# A nanobody against a Caulobacter virulence domain

A proline in a surface loop is the landmark of this site, with framework and CDR side chains of the starting nanobody gathered around its ring. It belongs to the target, a bacterial virulence domain-containing protein from Caulobacter. All structures and outcomes here come from computation, not from experiment.

Target sequence: MTARDRLAAALAILALIPPAADAASAPASRHQIPVASDKAGDTLAVFYSGDGGWAALDQGVSRYLADNGVPTLGVNSLSYFSTRRSADGAAQDLAEALRDYGDRWNRPNVVLIGYSFGAGALPAIVPRLPADARSRVSRVILIGTGSHGALRFHPTSWLNIPTPDTFRVRPALEALTGVKITCVYGDRERADICASLPDARIAKIRLKGDHHFNRDYATLGEAVLRASR

Starting nanobody: QVQLQESGGGLVQAGGSLRLSCAASGSFFSILRMGWYRQAPGKQRELVAAILKSGKKFYANSVKGRFTISRDNAANTVYLQMNSLKPEDTAVYYCNVLVLTREGIKDSYWGQGTQVTVSS

Here is the predicted structure of the unmutated complex.
């Protein structure tokens, strides 16, 4: 036998099978990391991580926000976008999370934050939000924004190489209306397009560092918090 | 410009009730959200309750079950029914509205505040 049947007992092959937990049936909440706040406030944030998953930058910024009265729902972009997402499907998942966490955290206002891969994904998602959810979004904050975004993670995106299922971030941002947009970039970041974006509708925050902001997440978190207000 | 007129504050005994109202007037396309905040001396202003255009309501944990928010969309007015009042509810209560302007911009406006005092 393939040990599959007795693999009830033997486990290496179960690792071969875990895909049955399969993303198609898994709820979006499995990719979500709530970071609660014990302080009063009227705003929640949703933070779409970079392509490294829910890592140190994402954790540091979200903790800083939560410690300052902005509870933050993390989205692990690596795992969430490992399955191809439609813009409408991603917007539906976000809208459901906004309802749920609006209720749990008593927060009527929403700020959407994306780092790196997440910054590239948000411009495709926000326009597809249902009207009720969309009306709650006051700001979109993009950190370390590349020239192209996607709703599916591919290893080639680590190389900043466009693929057929990508889109250009600049036109998507220019078309995005009804929200305030801020982009945050490092002064040593080579791939970030924030500095080149038109100033008329997009506020810019320049910080020291590269793509990881010298791992100074207190400074980054403070900048993001200020932009959220 | 949007103007907010608040009323309904005052002095009340613990366990009593008050009803606040806030009417919005001025130039806007629609009112996306109306709400009440409060600020006690030496404390930060905090959200008490909010209600969206859709009727969806939000309440601070400290007031759930005691306060009820409602809005009259035809009159552009929001109400806060405050029951079972406690001395801890003593604060200046501020109306806040989020409007959508005719240019498609979201702007927020604040009332002047109304004092609520709950004696023990």
């Amino acid at each position: 036998m393939t040990a599959r049947d007795r693999l009830a007992a033997a486990l290496a092959i179960l690792a071969l099978i875990p895909p049955a937990a399969d993303a198609a049936s898994a709820p979006a909440s499995r990719h979500q990391i709530p970071v609660a706040s014990d302080k009063a406030g009227d705003t929640l944030a949703v933070f779409y991580s970079g392509d490294g998953g829910w890592a140190a930058l994402d954790q540091g910024v979200s903790r800083y926000l939560a410690d300052n009265g902005v509870p933050t729902l993390g989205v692990n972009s690596l795992s969430y976008f490992s399955t191809r997402r439609s813009a409408d499907g991603a917007a539906q998942d976000l809208a459901e999370a906004l309802r749920d966490y609006g209720d749990r955290w008593n927060r009527p206002n929403v700020v959407l934050i994306g780092y790196s891969f997440g910054a590239g994904a948000l411009p495709a998602i926000v326009p597809r939000l249902p009207a009720d959810a969309r009306s709650r979004v006051s700001r979109v904050i993009l950190i370390g924004t590349g020239s192209h975004g996607a709703l599916r993670f591919h290893p080639t995106s680590w190389l900043n190489i466009p693929t057929p299922d990508t889109f250009r971030v600049r036109p998507a941002l220019e078309a995005l209306t009804g929200v305030k947009i801020t982009c945050v970039y490092g002064d040593r970041e080579r791939a970030d397009i924030c500095a080149s974006l038109p100033d008329a509708r997009i506020a810019k925050i320049r910080l020291k560092g590269d793509h990881h902001f010298n791992r100074d997440y207190a400074t980054l978190g403070e900048a993001v918090l200020r932009a959220s207000r | 410009q949007v103007q907010l007129q608040e009323s309904g504050g005052g002095l009340v005994q613990a366990g009593g009730s008050l009803r606040l109202s806030c009417a919005a007037s001025g130039s806007f396309f629609s009112i996306l959200r109306m709400g009440w905040y409060r600020q006690a001396p030496g404390k930060q202003r905090e959200l008490v309750a909010a209600i969206l255009k859709s009727g969806k309501k939000f309440y601070a944990n400290s007031v759930k079950g005691r306060f009820t928010i409602s809005r009259d969309n035809a009159a552009n007015t929001v109400y806060l029914q405050m029951n079972s009042l406690k001395p801890e509810d003593t604060a200046v209560y501020y109306c806040n509205v989020l409007v959508l302007t005719r240019e498609g911009i979201k702007d927020s406006y604040w009332g002047q505040g109304t004092q609520v005092t709950v004696s023990s």

Numbering runs sequentially along each chain, without an antibody scheme. The proline is target P108, met by binder R33, L47, A50 and F58. Nearby, binder Y37 hydrogen-bonds to target D42, and binder K56 forms a salt bridge with target D103. Every edit is to the binder, and each candidate is built from and compared with the current lead, initially the starting nanobody.

## CDR3 and the neighbouring loops

What does S108D do to a CDR3 serine with no steady target contact? It is predicted to diminish binding and is dropped. The aspartate finds no partner either, while binder N61 and K64 lose their hydrogen bonds to target N106. Nothing at the edited position explains that distant loss.

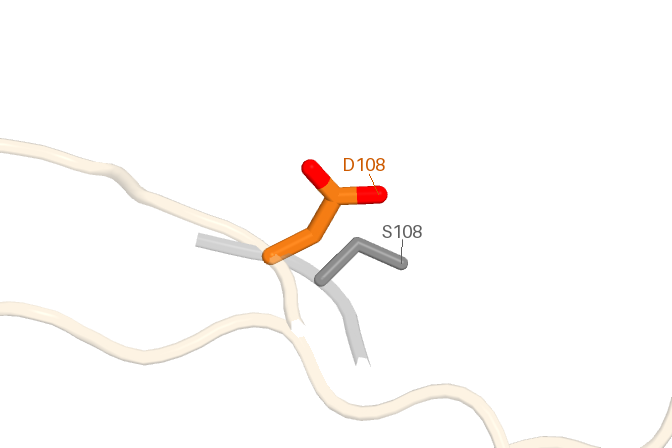
S108D is shown with no target residue close enough to draw; close-ups colour the old side chain gray, the new one orange and target residues blue. These views use one predicted model apiece and draw its polar contacts as dashes; the text follows the consensus of the predictions, so the two can differ.

How does S54W/Y59F/K106A fare? In CDR2, S54 grazes target D132 and Y59 grazes target N106. In CDR3, K106 lies against target S135 and hydrogen-bonds to the backbone of target R134, S135, V137 and G178, though it sits near R134's like charge. Predicted binding is far weaker, and the model cannot place the candidate reliably. Tryptophan may crowd the edge of the site, but the edits cannot be separated.

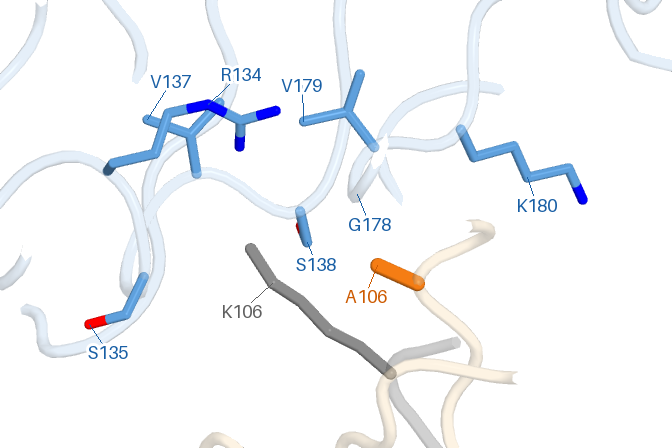
K106A is shown with target R134, S135, V137 and G178.

What follows from R33H/F58L? R33 in CDR1 rests on target P108, and F58 in CDR2 spreads across target G102, N106, R107 and P108. The candidate is much less likely to bind, by the model, and has no dependable pose. Both replacements are smaller, so either could leave the proline poorly covered.

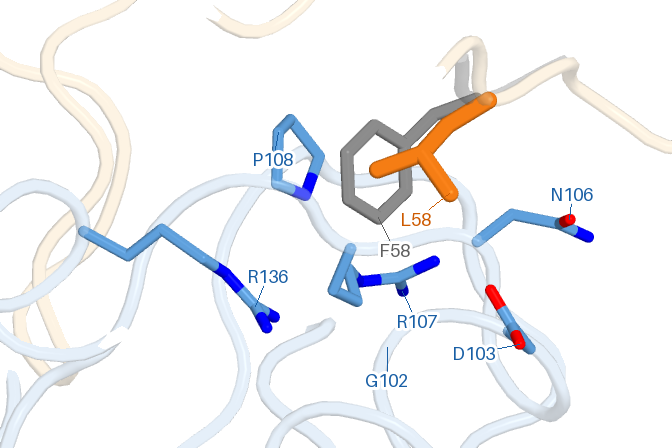
F58L is laid onto the earlier pose beside target G102, N106, R107 and P108.

What about R102L/D107E, at two CDR3 positions that make no lasting target contact? The pair is predicted to boost binding and becomes the current lead. Neither new residue makes a steady contact, so the interface offers no direct explanation. Removing a positive charge or changing the loop's preferred shape might contribute.

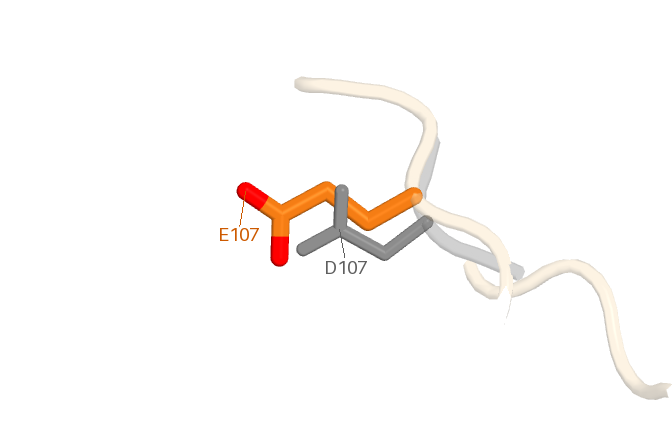
D107E is shown with no target residue close enough to draw.

What happens with K106P alone? In the current lead, the lysine hydrogen-bonds to the backbone of target R134 and V137 and leans on target S135, still near R134's charge. The edit is predicted to be harmless but no real gain, so the lead stays. Proline settles against target G178 and V179, binder R33 reaches target N109, and binder E107 forms a salt bridge with target K180. These contacts plausibly offset the lost hydrogen bonds.

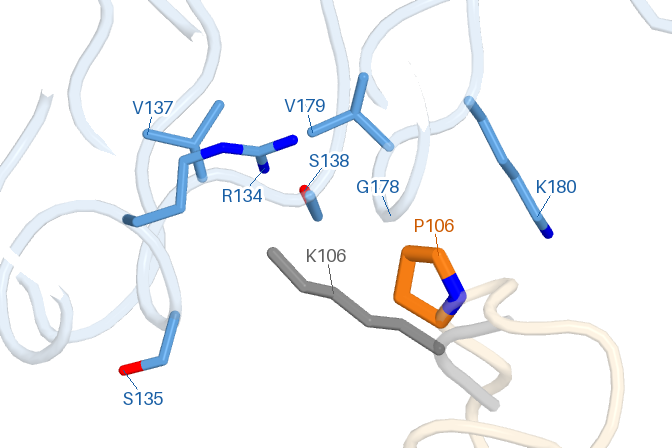
K106P is shown among target R134, S135, V137, G178, V179 and K180.

## Around target P108 and the adjacent helices

What does F58E do where the phenyl ring covers target G102 and N106 through P108? Predicted binding is far weaker, with no reliable pose. This lone edit shows that the position matters. A flat, nonpolar ring probably suits the proline and surrounding backbone, whereas glutamate covers less and is costly to remove from water.

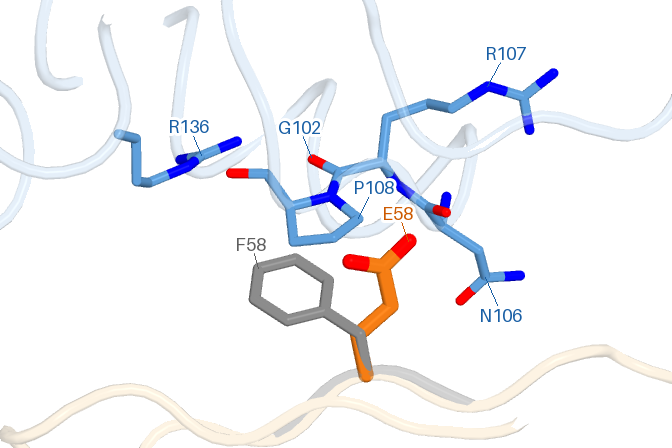
F58E is laid onto the earlier pose beside target G102, N106, R107 and P108.

How does CDR2 respond to L52F/S54N/F58A? L52 rests against target R136, S54 hydrogen-bonds to target D132 in this lead, and F58 covers the P108 loop. The combination is predicted to be very harmful, and its placement is uncertain. Losing the ring at 58 could be enough, given F58E, which leaves the other edits unjudged.

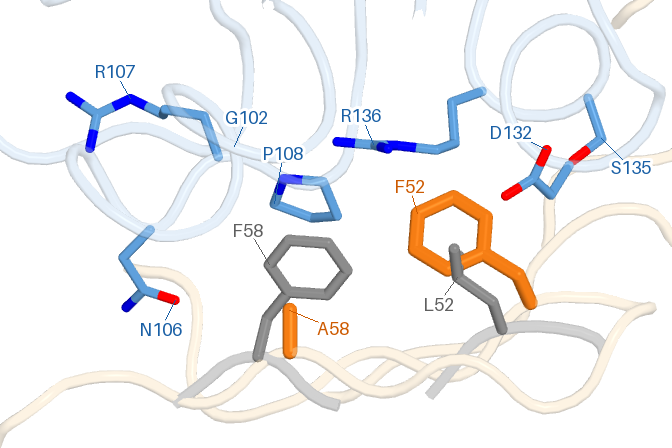
F58A and L52F are shown with target N106, R107, P108 and R136.

What comes of R33Q/S54Y, which replaces the arginine on target P108 and the serine bonded to target D132? By the model, the candidate is far less likely to bind, and no trustworthy pose emerges. Glutamine has less reach than arginine, and tyrosine, like tryptophan earlier, may be too bulky at 54. Either could be responsible.

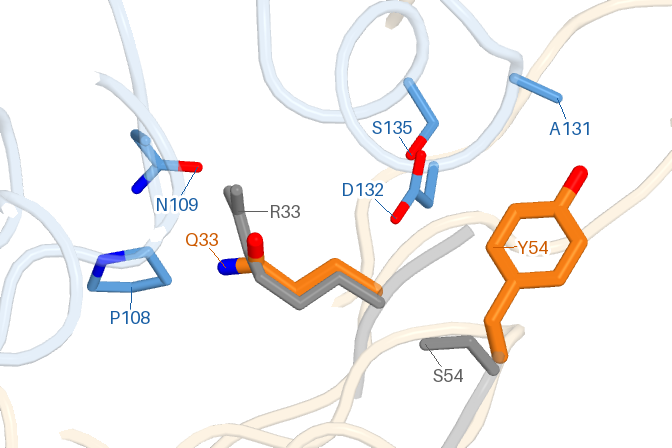
S54Y and R33Q are shown with target P108, N109 and D132.

And R33D/Y59I, changing that same arginine on target P108 and the tyrosine that brushes target N106? It is predicted to diminish binding sharply, leaving the pose unresolved. Short, negative aspartate seems a poor substitute for arginine's long stem against a proline, though I59 may share the blame.

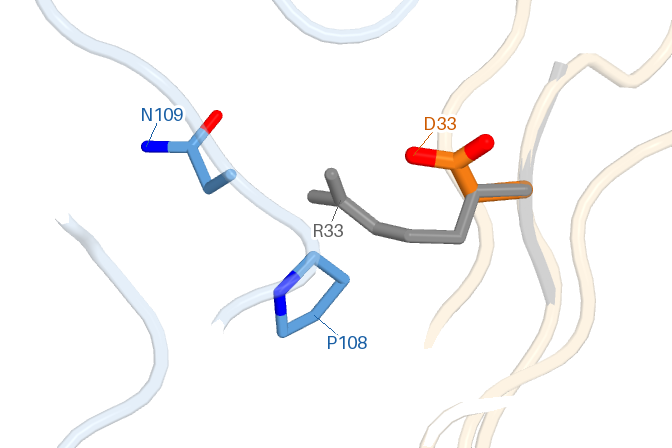
R33D is laid onto the earlier pose beside target P108 and N109.

Where does Y59S/L98Y/K106E lead? Y59 only skims target N106, and L98 in CDR3 skims target S135, while K106 bonds to the backbone of target R134 and V137. Predicted binding is much weaker, without a credible pose. Glutamate would face backbone carbonyls it cannot donate hydrogen bonds to, and tyrosine adds bulk at 98. Since proline is tolerated at 106, losing lysine is unlikely to be the whole story.

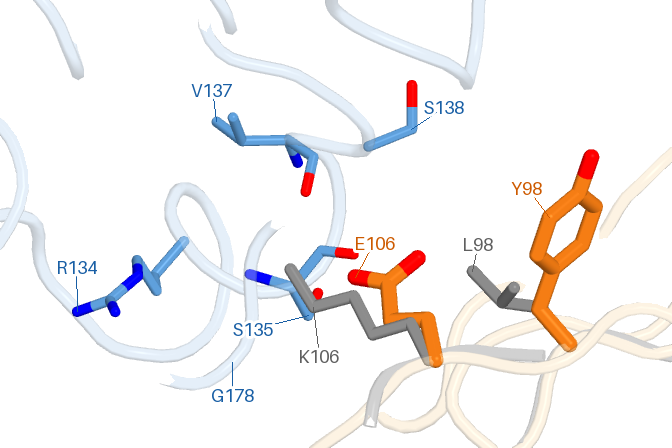
K106E and L98Y are laid onto the earlier pose near target R134, S135 and V137.

What does R33P do by itself to the contact with target P108? It is predicted to be very harmful, and the model finds no convincing placement. This isolates position 33, where histidine, glutamine and aspartate also appear in much weaker candidates. All lack arginine's reach, a plausible common cause, although proline may also distort the backbone.

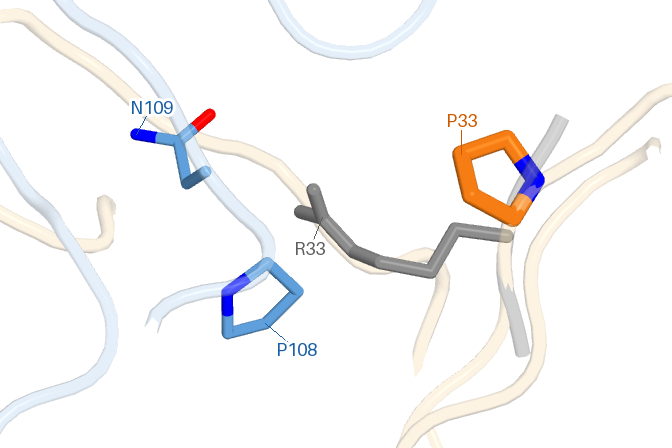
R33P is laid onto the earlier pose beside target P108 and N109.

## The target's G178 loop and the D132–R136 helix

How does L52Q/Y59E/G104F turn out? L52 lies against target R136, Y59 brushes target N106, and G104 in CDR3 just reaches target G178. The candidate is much less likely to bind, by the model. The pose shifts: Q52 and E59 make no steady contact, F104 still only grazes target G178, and binder L47 and A50 lose their hold on target D42 and P108, respectively. Polar glutamine may suit the arginine's stem less well than leucine, but no edit is isolated.

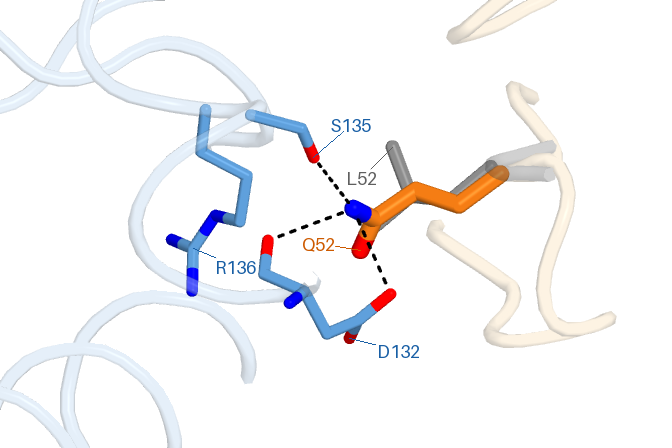
L52Q is shown with target D132, S135 and R136.

What is the effect of L32N/G104L/K106P? L32 in CDR1 sits on target S135, G104 grazes target G178, and K106 bonds to the backbone of target R134 and V137. Predicted binding is stronger, and this candidate becomes the current lead.

N32 keeps the contact with target S135. L104 rests on target T177 and forms a backbone-to-backbone hydrogen bond with target G178, while P106 nestles against target S138, G178, V179 and K180. Binder L100 also meets target G178, and the R33 contact with target N109 and the E107 salt bridge to target K180 reappear. Because K106P alone changes little, the gain probably needs one or both other edits, perhaps by fitting CDR3 more closely along this loop.

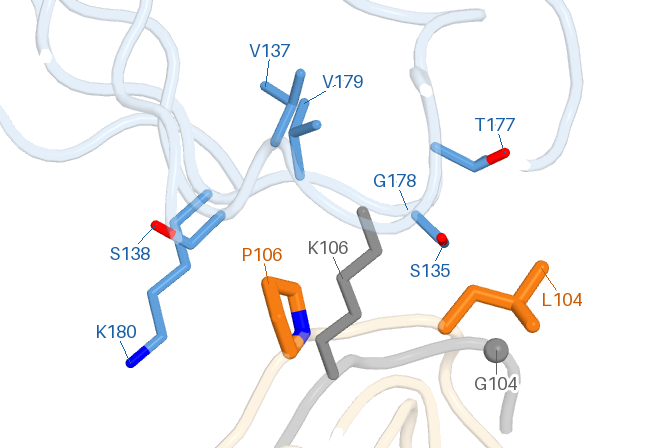
K106P and G104L are shown with target S138, T177, G178, V179 and K180.

What does S54D do, now that the serine only lightly touches target D132? It is predicted to be helpful and is carried forward. The new aspartate sits near the like charge of target D132, which would ordinarily repel it, so the contacts do not explain the gain.

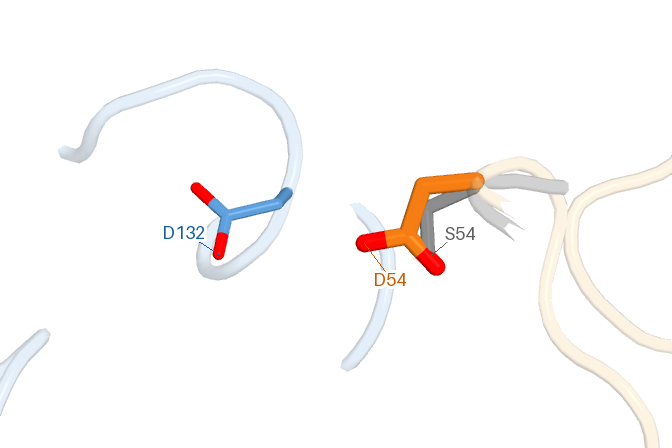
S54D is shown beside target D132, with the old binder laid onto the new pose.

## The whole interface

The best design carries L32N/S54D/R102L/G104L/K106P/D107E. Its predicted binding is far stronger than that of the starting nanobody, and its modelled interface is confident.

Final nanobody: QVQLQESGGGLVQAGGSLRLSCAASGSFFSINRMGWYRQAPGKQRELVAAILKDGKKFYANSVKGRFTISRDNAANTVYLQMNSLKPEDTAVYYCNVLVLTLELIPESYWGQGTQVTVSS

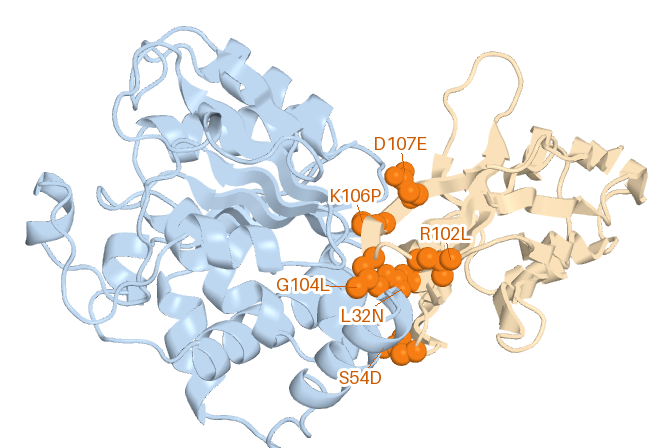
The final complex shows the target in pale blue, the binder in pale orange and side chains that differ from the start as orange spheres.

The predictions favor a well-covered target P108, with an aromatic ring at binder 58 and a long arginine at 33, which in the final design also hydrogen-bonds to target N109. Binder L47 and A50 complete that cover. Binder Y37 on target D42, L52 on target R136 and K56 paired with target D103 persist around it, though none is tested alone.

Along target T177 through K180, the predictions favor a close-fitting CDR3, with leucine at 104, proline at 106 and glutamate at 107 to meet the target's lysine. Those preferences rest on combined edits. At binder 54, small aspartate is favored despite the neighbouring charge.

They argue against glutamate at binder 58, proline at 33 and aspartate at 108. More tentatively, they disfavor other shorter residues at 33 or 58, large aromatics at 54, and replacing L52 or Y59, since those edits appear only in combinations.